# Mutating an antibody Fv against excisionase

The target was excisionase: MNNIVLLVPNDWVSEKVLIAVTGLKPGTITRARKESWLLGREYLHISPDGNPKPSSECMYNRKAVDQWIEAQKKNQPGAKTA

The starting Fv, numbered sequentially along each chain, was: VH: QVQLVQSGAEVKKPGASVKVSCKASGYDFALYYMHWVRQAPGQGLEWMGYINNVERSTKYNEKFKGKATMTSDTSASTAYMELSSLRSDDTAVYYCARIDLRYTGLYYWGQGTTVTVSS VL: DIVMTQSPSTLSASVGDRVTITCKASYSVFSYVAWYQQKPGKAPKLLISDASTLASGVPSRFSGSGSGTEFTLTISSLQPDDFATYFCQQSKNGRFTFGQGTKLEIK

Co-folded model of the target and the binder:
Amino acid sequence: MNNIVLLVPNDWVSEKVLIAVTGLKPGTITRARKESWLLGREYLHISPDGNPKPSSECMYNRKAVDQWIEAQKKNQPGAKTA
Amino acid sequence: QVQLVQSGAEVKKPGASVKVSCKASGYDFALYYMHWVRQAPGQGLEWMGYINNVERSTKYNEKFKGKATMTSDTSASTAYMELSSLRSDDTAVYYCARIDLRYTGLYYWGQGTTVTVSS
Amino acid sequence: DIVMTQSPSTLSASVGDRVTITCKASYSVFSYVAWYQQKPGKAPKLLISDASTLASGVPSRFSGSGSGTEFTLTISSLQPDDFATYFCQQSKNGRFTFGQGTKLEIK
Repeated sequence: MNNIVLLVPNDWVSEKVLIAVTGLKPGTITRARKESWLLGREYLHISPDGNPKPSSECMYNRKAVDQWIEAQKKNQPGAKTA
Repeated sequence: QVQLVQSGAEVKKPGASVKVSCKASGYDFALYYMHWVRQAPGQGLEWMGYINNVERSTKYNEKFKGKATMTSDTSASTAYMELSSLRSDDTAVYYCARIDLRYTGLYYWGQGTTVTVSS
Repeated sequence: DIVMTQSPSTLSASVGDRVTITCKASYSVFSYVAWYQQKPGKAPKLLISDASTLASGVPSRFSGSGSGTEFTLTISSLQPDDFATYFCQQSKNGRFTFGQGTKLEIK
């Protein structure tokens, strides 16, 4: 059985680490989970018994989150000009 | 074994409404969003949106805002999609679907519910 | 938003042929593309996710490739069971968009 935390080994981090390395605020992370991120791609729930619930702690794929941030360059106000 | 079982076919007149159900089993219903996908006769697939089964918050494809309303009942492990003010071009098969953690696509599908709108 | 355009719309081929279906995104979707097979009267079946990851139970003659804006689904040696309609689908930013479909007809 694969460990969901290790779908992309060495890239899954706690919320505290994600905040520290990206500068995203907790409220942004919560909203992104609801609106933009997919379970199993940018985030996972994890629990010690291996049966996480919706209230269980999240782990985040740092590279997927960075990619999501980078993708917003082209959508900036006025960004359509060279 | 994950199963998504949808309610049966519906025949409706224009102006009526219909509520399609999707009963989930084999997993924690609250952990996964439920997606809805439409397919008109002879046409391709259209993503309608999803519902978060814990907070009951929704995201809709803009095309279906005002037409579709997605709800869920966590105690019954059932998602619902209601179509209002039915028109003949709402005739389609409606699917519920869910992702699998191993894949970022819609892996589990209901059998589909045919809604026919005719005078 | 992001439009997924498939080509061709219809494809006729013989058993044993190598078949390629192309899907183009109007904006980069990274690798966030899935491919589905659908037979008449049935729900779609996931074949490929994340551009190239084969789903459980899918024959190895199916493969996917691409990143950014251009993606392909390849069937290396067409079998009679492969008669179906194929859809690509992107999932960037939690919004799902399907291509219009490619009908594969086997002679």

All structures and binding outcomes here were predicted by modelling, and none was measured.

## Mutant 1

The mutations were L to Y at VH position 101 and K to L at VL position 92. The leucine had packed against target L39 and L44, while the lysine had only grazed target R41, A71 and K74. The complex was predicted to be tighter than the starting one, and this mutant became the current lead.

VH Y101 kept both contacts, and VL L92 settled against target A71. A nonpolar side chain plausibly suited that alanine, but the pairing left the credit undivided.

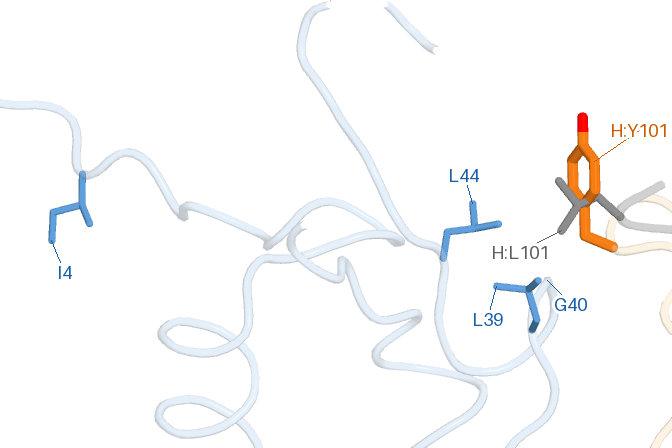
L to Y at VH position 101 (old side chain gray, new orange), with target L39, G40 and L44 in blue. Here and below, any dashes link polar atoms that lie close in one sampled model; only those that persist from model to model count as bonds in the text.

## Mutant 2

F to R at VL position 96 replaced a ring resting on target L38. The model gave a large loss in affinity, and the lead stood.

No reliable pose emerged, so the new contacts were unknown. Burying a charge beside leucine was probably costly.

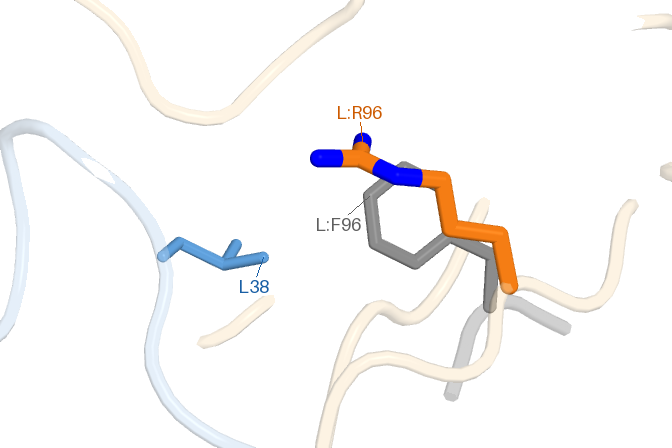
F to R at VL position 96, with target L38.

## Mutant 3

Y to H at VH position 32 accompanied Y to Q at VL position 27. The tyrosines had touched target L39 and K74, respectively. The mutant was expected to bind about as well as the current lead and was not kept.

VH H32 made no lasting contact, while VL Q27 still lay against target K74. Neither ring appeared essential.

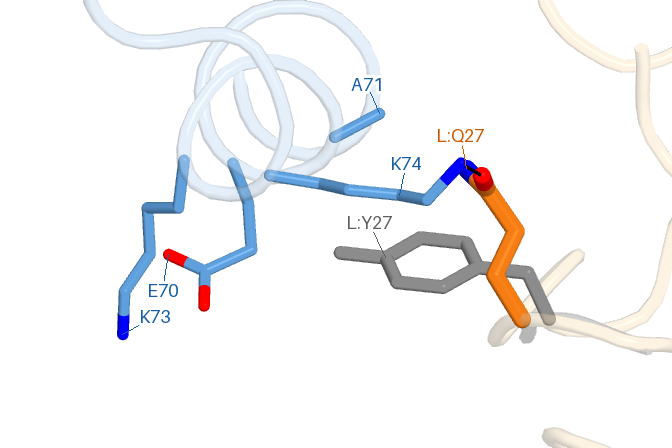
Y to Q at VL position 27, with target K73 and K74.

## Mutant 4

S to Y at VL position 91 altered a residue that hydrogen-bonded to target R41 through both backbone and side chain. The modelled complex was far looser than the current lead's, so serine stayed.

The Fv could not be placed with confidence. Tyrosine may have been too bulky for so close an approach to the arginine.

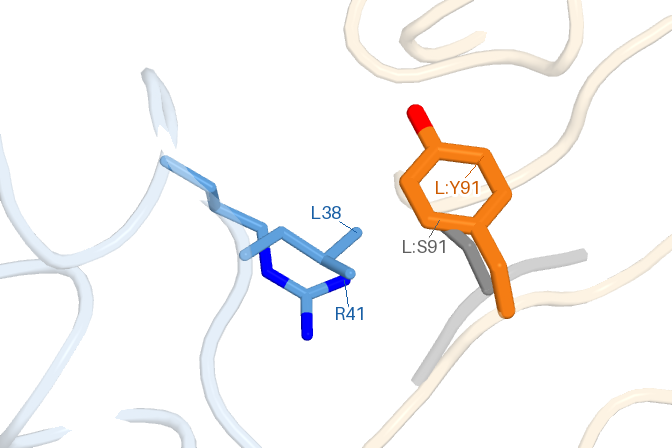
S to Y at VL position 91, with target L38 and R41.

## Mutant 5

Y to Q at VL position 32 replaced a side chain that lay against target R41 and hydrogen-bonded to target Q67. Predicted affinity fell, and the mutation was dropped.

Glutamine hydrogen-bonded to both residues and still packed against the arginine, but VL F30 lost target A71. An extra hydrogen bond apparently could not replace a broad aromatic face.

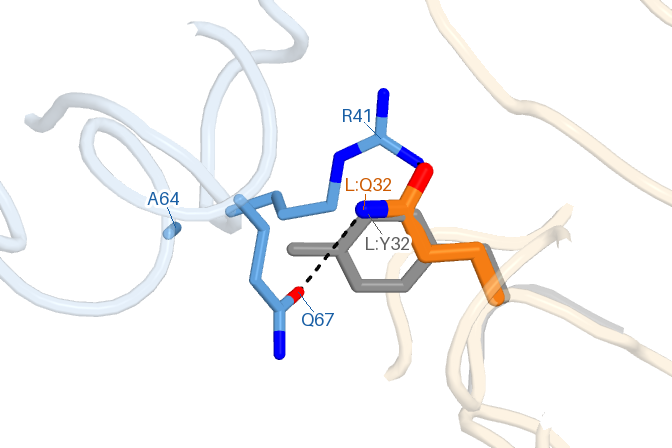
Y to Q at VL position 32, with target R41, A64 and Q67.

## Mutant 6

T to M at VH position 104 changed a residue touching target G40 and R41. The mutant was expected to bind more tightly than the current lead and took its place.

Methionine kept both contacts and reached target L38. VH Y33 also gained that leucine and a hydrogen bond to the target W37 backbone, although VH D28 and A30 left target P54. The longer, flexible side chain probably filled nonpolar space beyond threonine's reach.

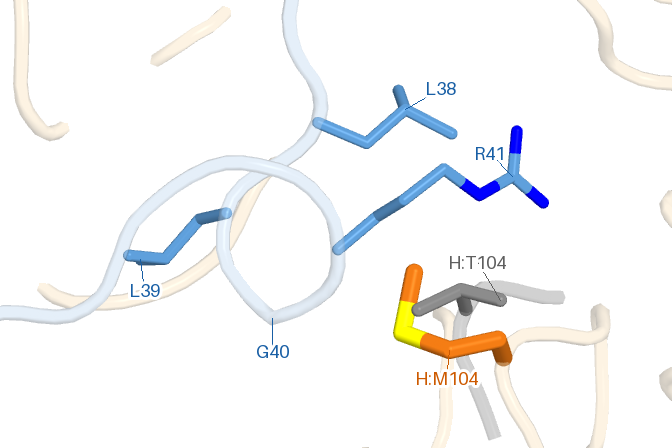
T to M at VH position 104, with target L38, L39, G40 and R41.

## Mutant 7

In VL, Y to V at position 27 came with F to Q at position 30. The tyrosine had touched target K74, and the phenylalanine target Q67 and E70. The complex was predicted to be looser than the current lead's, and neither mutation was kept.

VL V27 still met target K74. VL Q30 hydrogen-bonded to the backbone and side chain of target Q67 but no longer packed against E70. Losing either ring along this helix could have caused the decline.

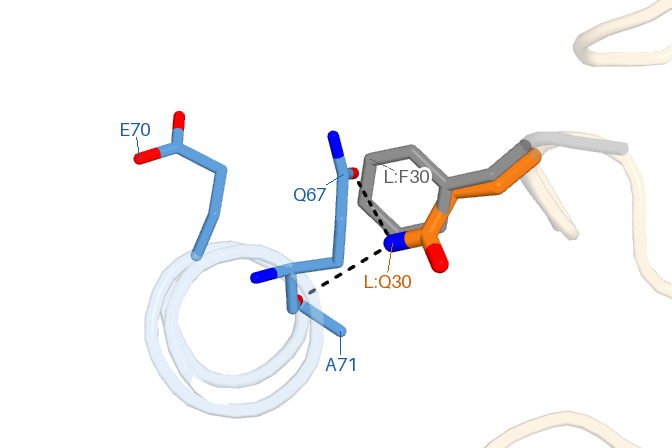
F to Q at VL position 30, with target Q67, E70 and A71.

## Mutant 8

E to D at VH position 55 was paired with N to G at VL position 93. The glutamate had contacted target R33 and K34, forming a salt bridge with R33; the asparagine had brushed target E35, S36, W68 and A71. Computed affinity dropped, leaving the lead unchanged.

VH D55 bridged to target K34 instead, VL G93 made only faint contacts, and VH Y33 lost target W37 and L38. Aspartate's shorter reach or glycine's flexibility may have been responsible.

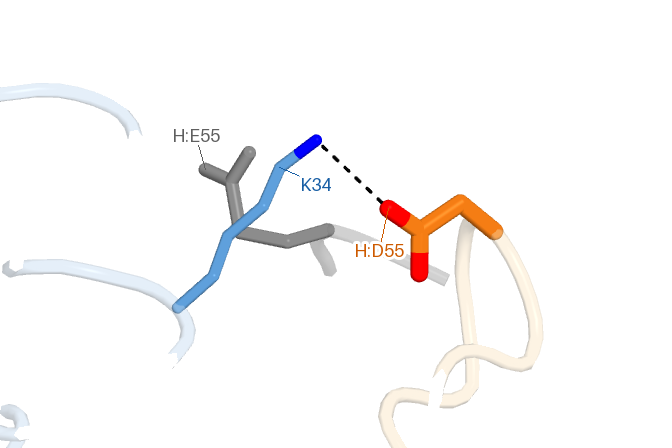
E to D at VH position 55, with target K34 and the old binder overlaid on the new pose.

## Mutant 9

In VH, S to Q at position 57 joined K to Q at position 59. The old residues had packed against target K34 and E35, respectively, and hydrogen-bonded to their backbones. The mutant was expected to bind far less tightly than the current lead and was set aside.

Both hydrogen bonds vanished: VH Q57 merely rested on target K34, and VH Q59 scarcely reached target E35. Those bonds likely needed precise side-chain lengths, and removing a positive charge near glutamate may have added to the cost.

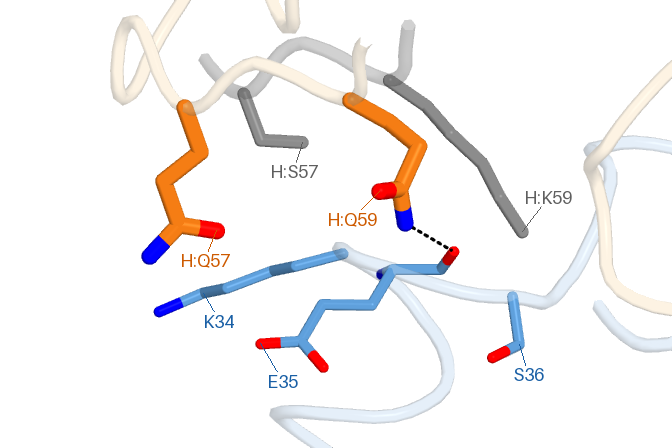
S to Q at VH position 57 and K to Q at VH position 59, with target K34, E35 and S36.

## Mutant 10

A to G at VH position 30 trimmed a residue that only skimmed target P54. The modelled complex was about as tight as the current lead's, and alanine stayed.

Glycine skimmed the same proline, suggesting that the methyl group contributed little.

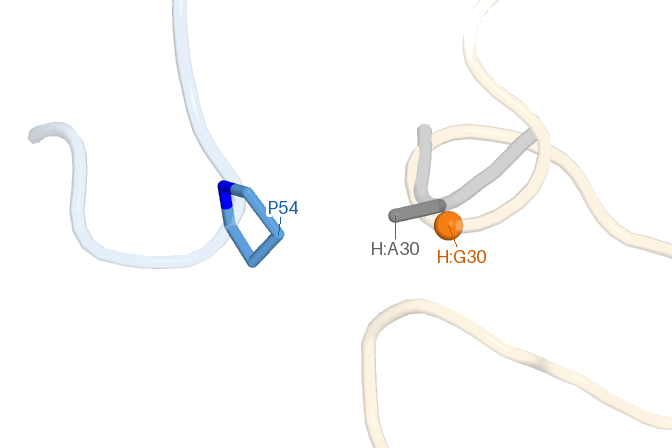
A to G at VH position 30, with target P54.

## Mutant 11

Y to L at VH position 101 restored the starting residue where tyrosine had touched target L39 and G40. Predicted affinity rose, making this the current lead.

Leucine kept target L39, and VH Y32 now packed there too, although VH Y33 lost a hydrogen bond to its backbone. The smaller side chain perhaps fitted this patch better. By inference, VL L92 had driven the gain in mutant 1, though VH position 104 had changed since.

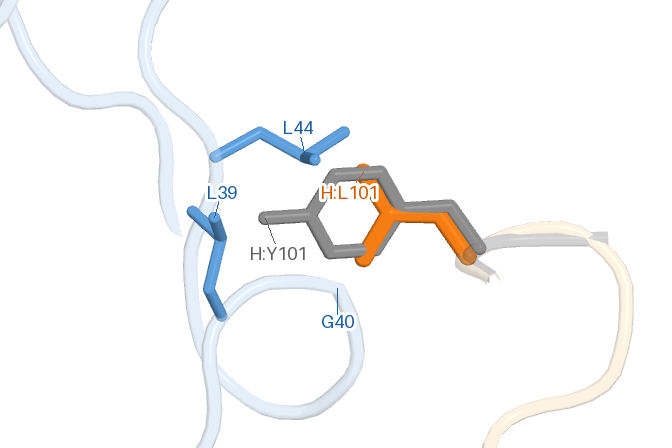
Y to L at VH position 101, with target L39, G40 and L44.

## Mutant 12

Y to F at VL position 32 removed the hydroxyl from a residue contacting target R41 and Q67. The mutant was expected to bind about as well as the current lead, which was retained.

Phenylalanine lost the hydrogen bond to target Q67 but still lay against R41. Together with mutant 5, this suggested that the ring mattered more than the bond.

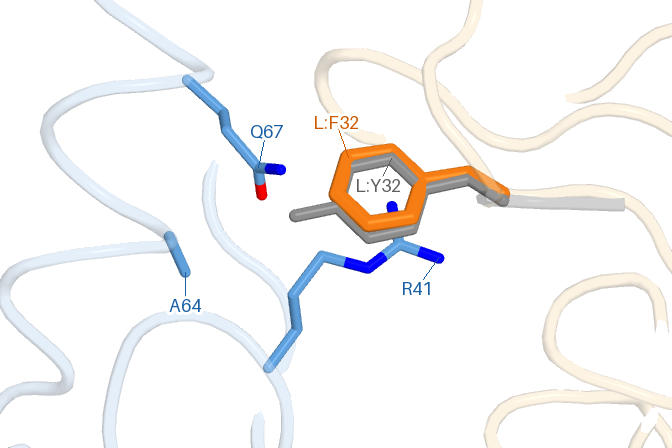
Y to F at VL position 32, with target R41, A64 and Q67.

## Mutant 13

E to Q at VH position 55 neutralized the salt-bridge partner of target R33. The complex was predicted to be about as tight as the current lead's, and glutamate stayed.

Glutamine lost the bridge but preserved the packing against target R33 and K34. Length and shape seemed more important than charge.

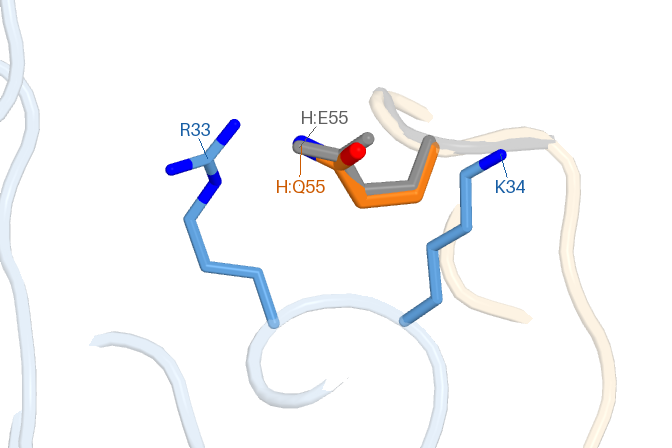
E to Q at VH position 55, with target R33 and K34.

## Mutant 14

S to T at VH position 57 was combined with Y to V at VL position 27. The old residues had contacted target K34 and K74, respectively. The model showed a loss in affinity, and both mutations were dropped.

Threonine kept the hydrogen bond to the target K34 backbone but lost the packing, and VH N52 lost its bond to the target R33 backbone. Valine still touched target K74. Threonine's branch may have disturbed its loop, but this valine had also appeared in mutant 7, so neither could be singled out.

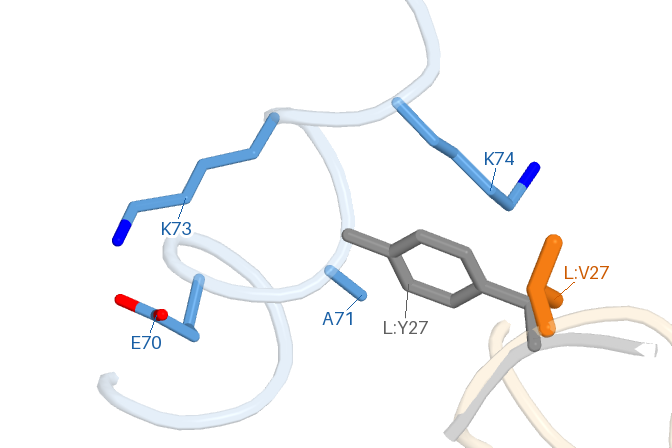
Y to V at VL position 27, with target K73 and K74.

## Mutant 15

In VH, Y to S at position 50 accompanied E to I at position 55. The tyrosine had lightly bordered target K34 through L38, and the glutamate had engaged target R33 and K34. The mutant was expected to bind far less tightly than the current lead and was not kept.

VH S50 held no stable contact, VH I55 only grazed target K34, and VH Y33 lost target W37 and L38. The missing ring may have supported its neighbours, or branched isoleucine may have fitted poorly.

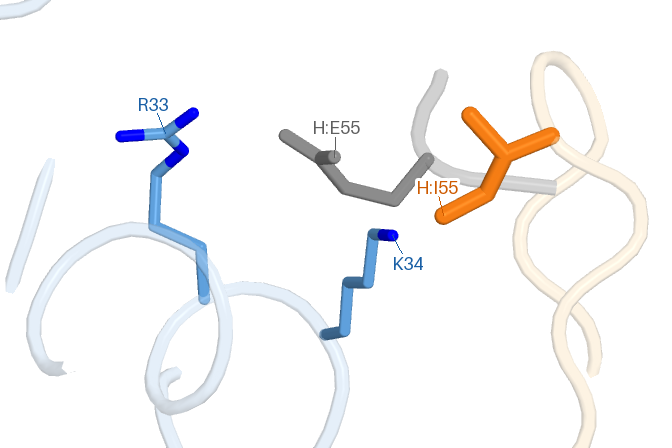
E to I at VH position 55, with target R33 and K34.

## What the predictions favored

Mutant 11 was the best design, predicted to bind far more tightly than the start. It carried T to M at VH position 104 and K to L at VL position 92: VH: QVQLVQSGAEVKKPGASVKVSCKASGYDFALYYMHWVRQAPGQGLEWMGYINNVERSTKYNEKFKGKATMTSDTSASTAYMELSSLRSDDTAVYYCARIDLRYMGLYYWGQGTTVTVSS VL: DIVMTQSPSTLSASVGDRVTITCKASYSVFSYVAWYQQKPGKAPKLLISDASTLASGVPSRFSGSGSGTEFTLTISSLQPDDFATYFCQQSLNGRFTFGQGTKLEIK

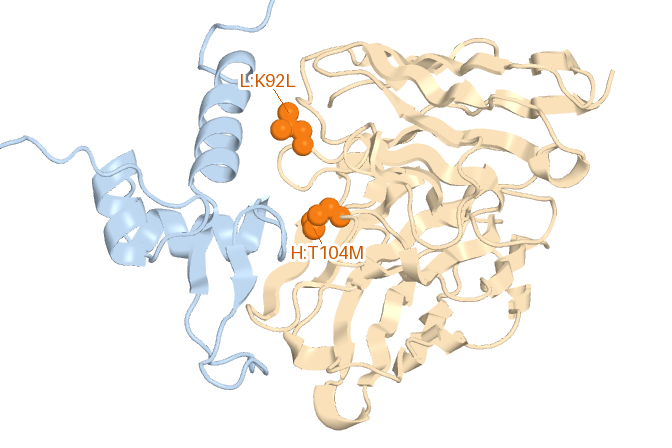
The final complex, with the target pale blue, the binder pale orange, and VH M104 and VL L92 as orange spheres.

The predictions favored nonpolar side chains around target L38 and L39, supplied by VH Y33, L101 and M104 and VL F96, and probably a leucine at VL position 92 against target A71. Target R41 was best met by a small hydrogen-bonding residue at VL position 91 and an aromatic ring at VL position 32. Along target R33 to E35, the models favored backbone hydrogen bonds from VH N52, S57 and K59, with E or Q at VH position 55.

The predictions argued against arginine at VL position 96, tyrosine at VL position 91 and glutamine at VL position 32. Less certainly, because those mutations came in pairs, they also discouraged replacing VH Y50, S57 or K59 or VL F30, or putting valine at VL position 27.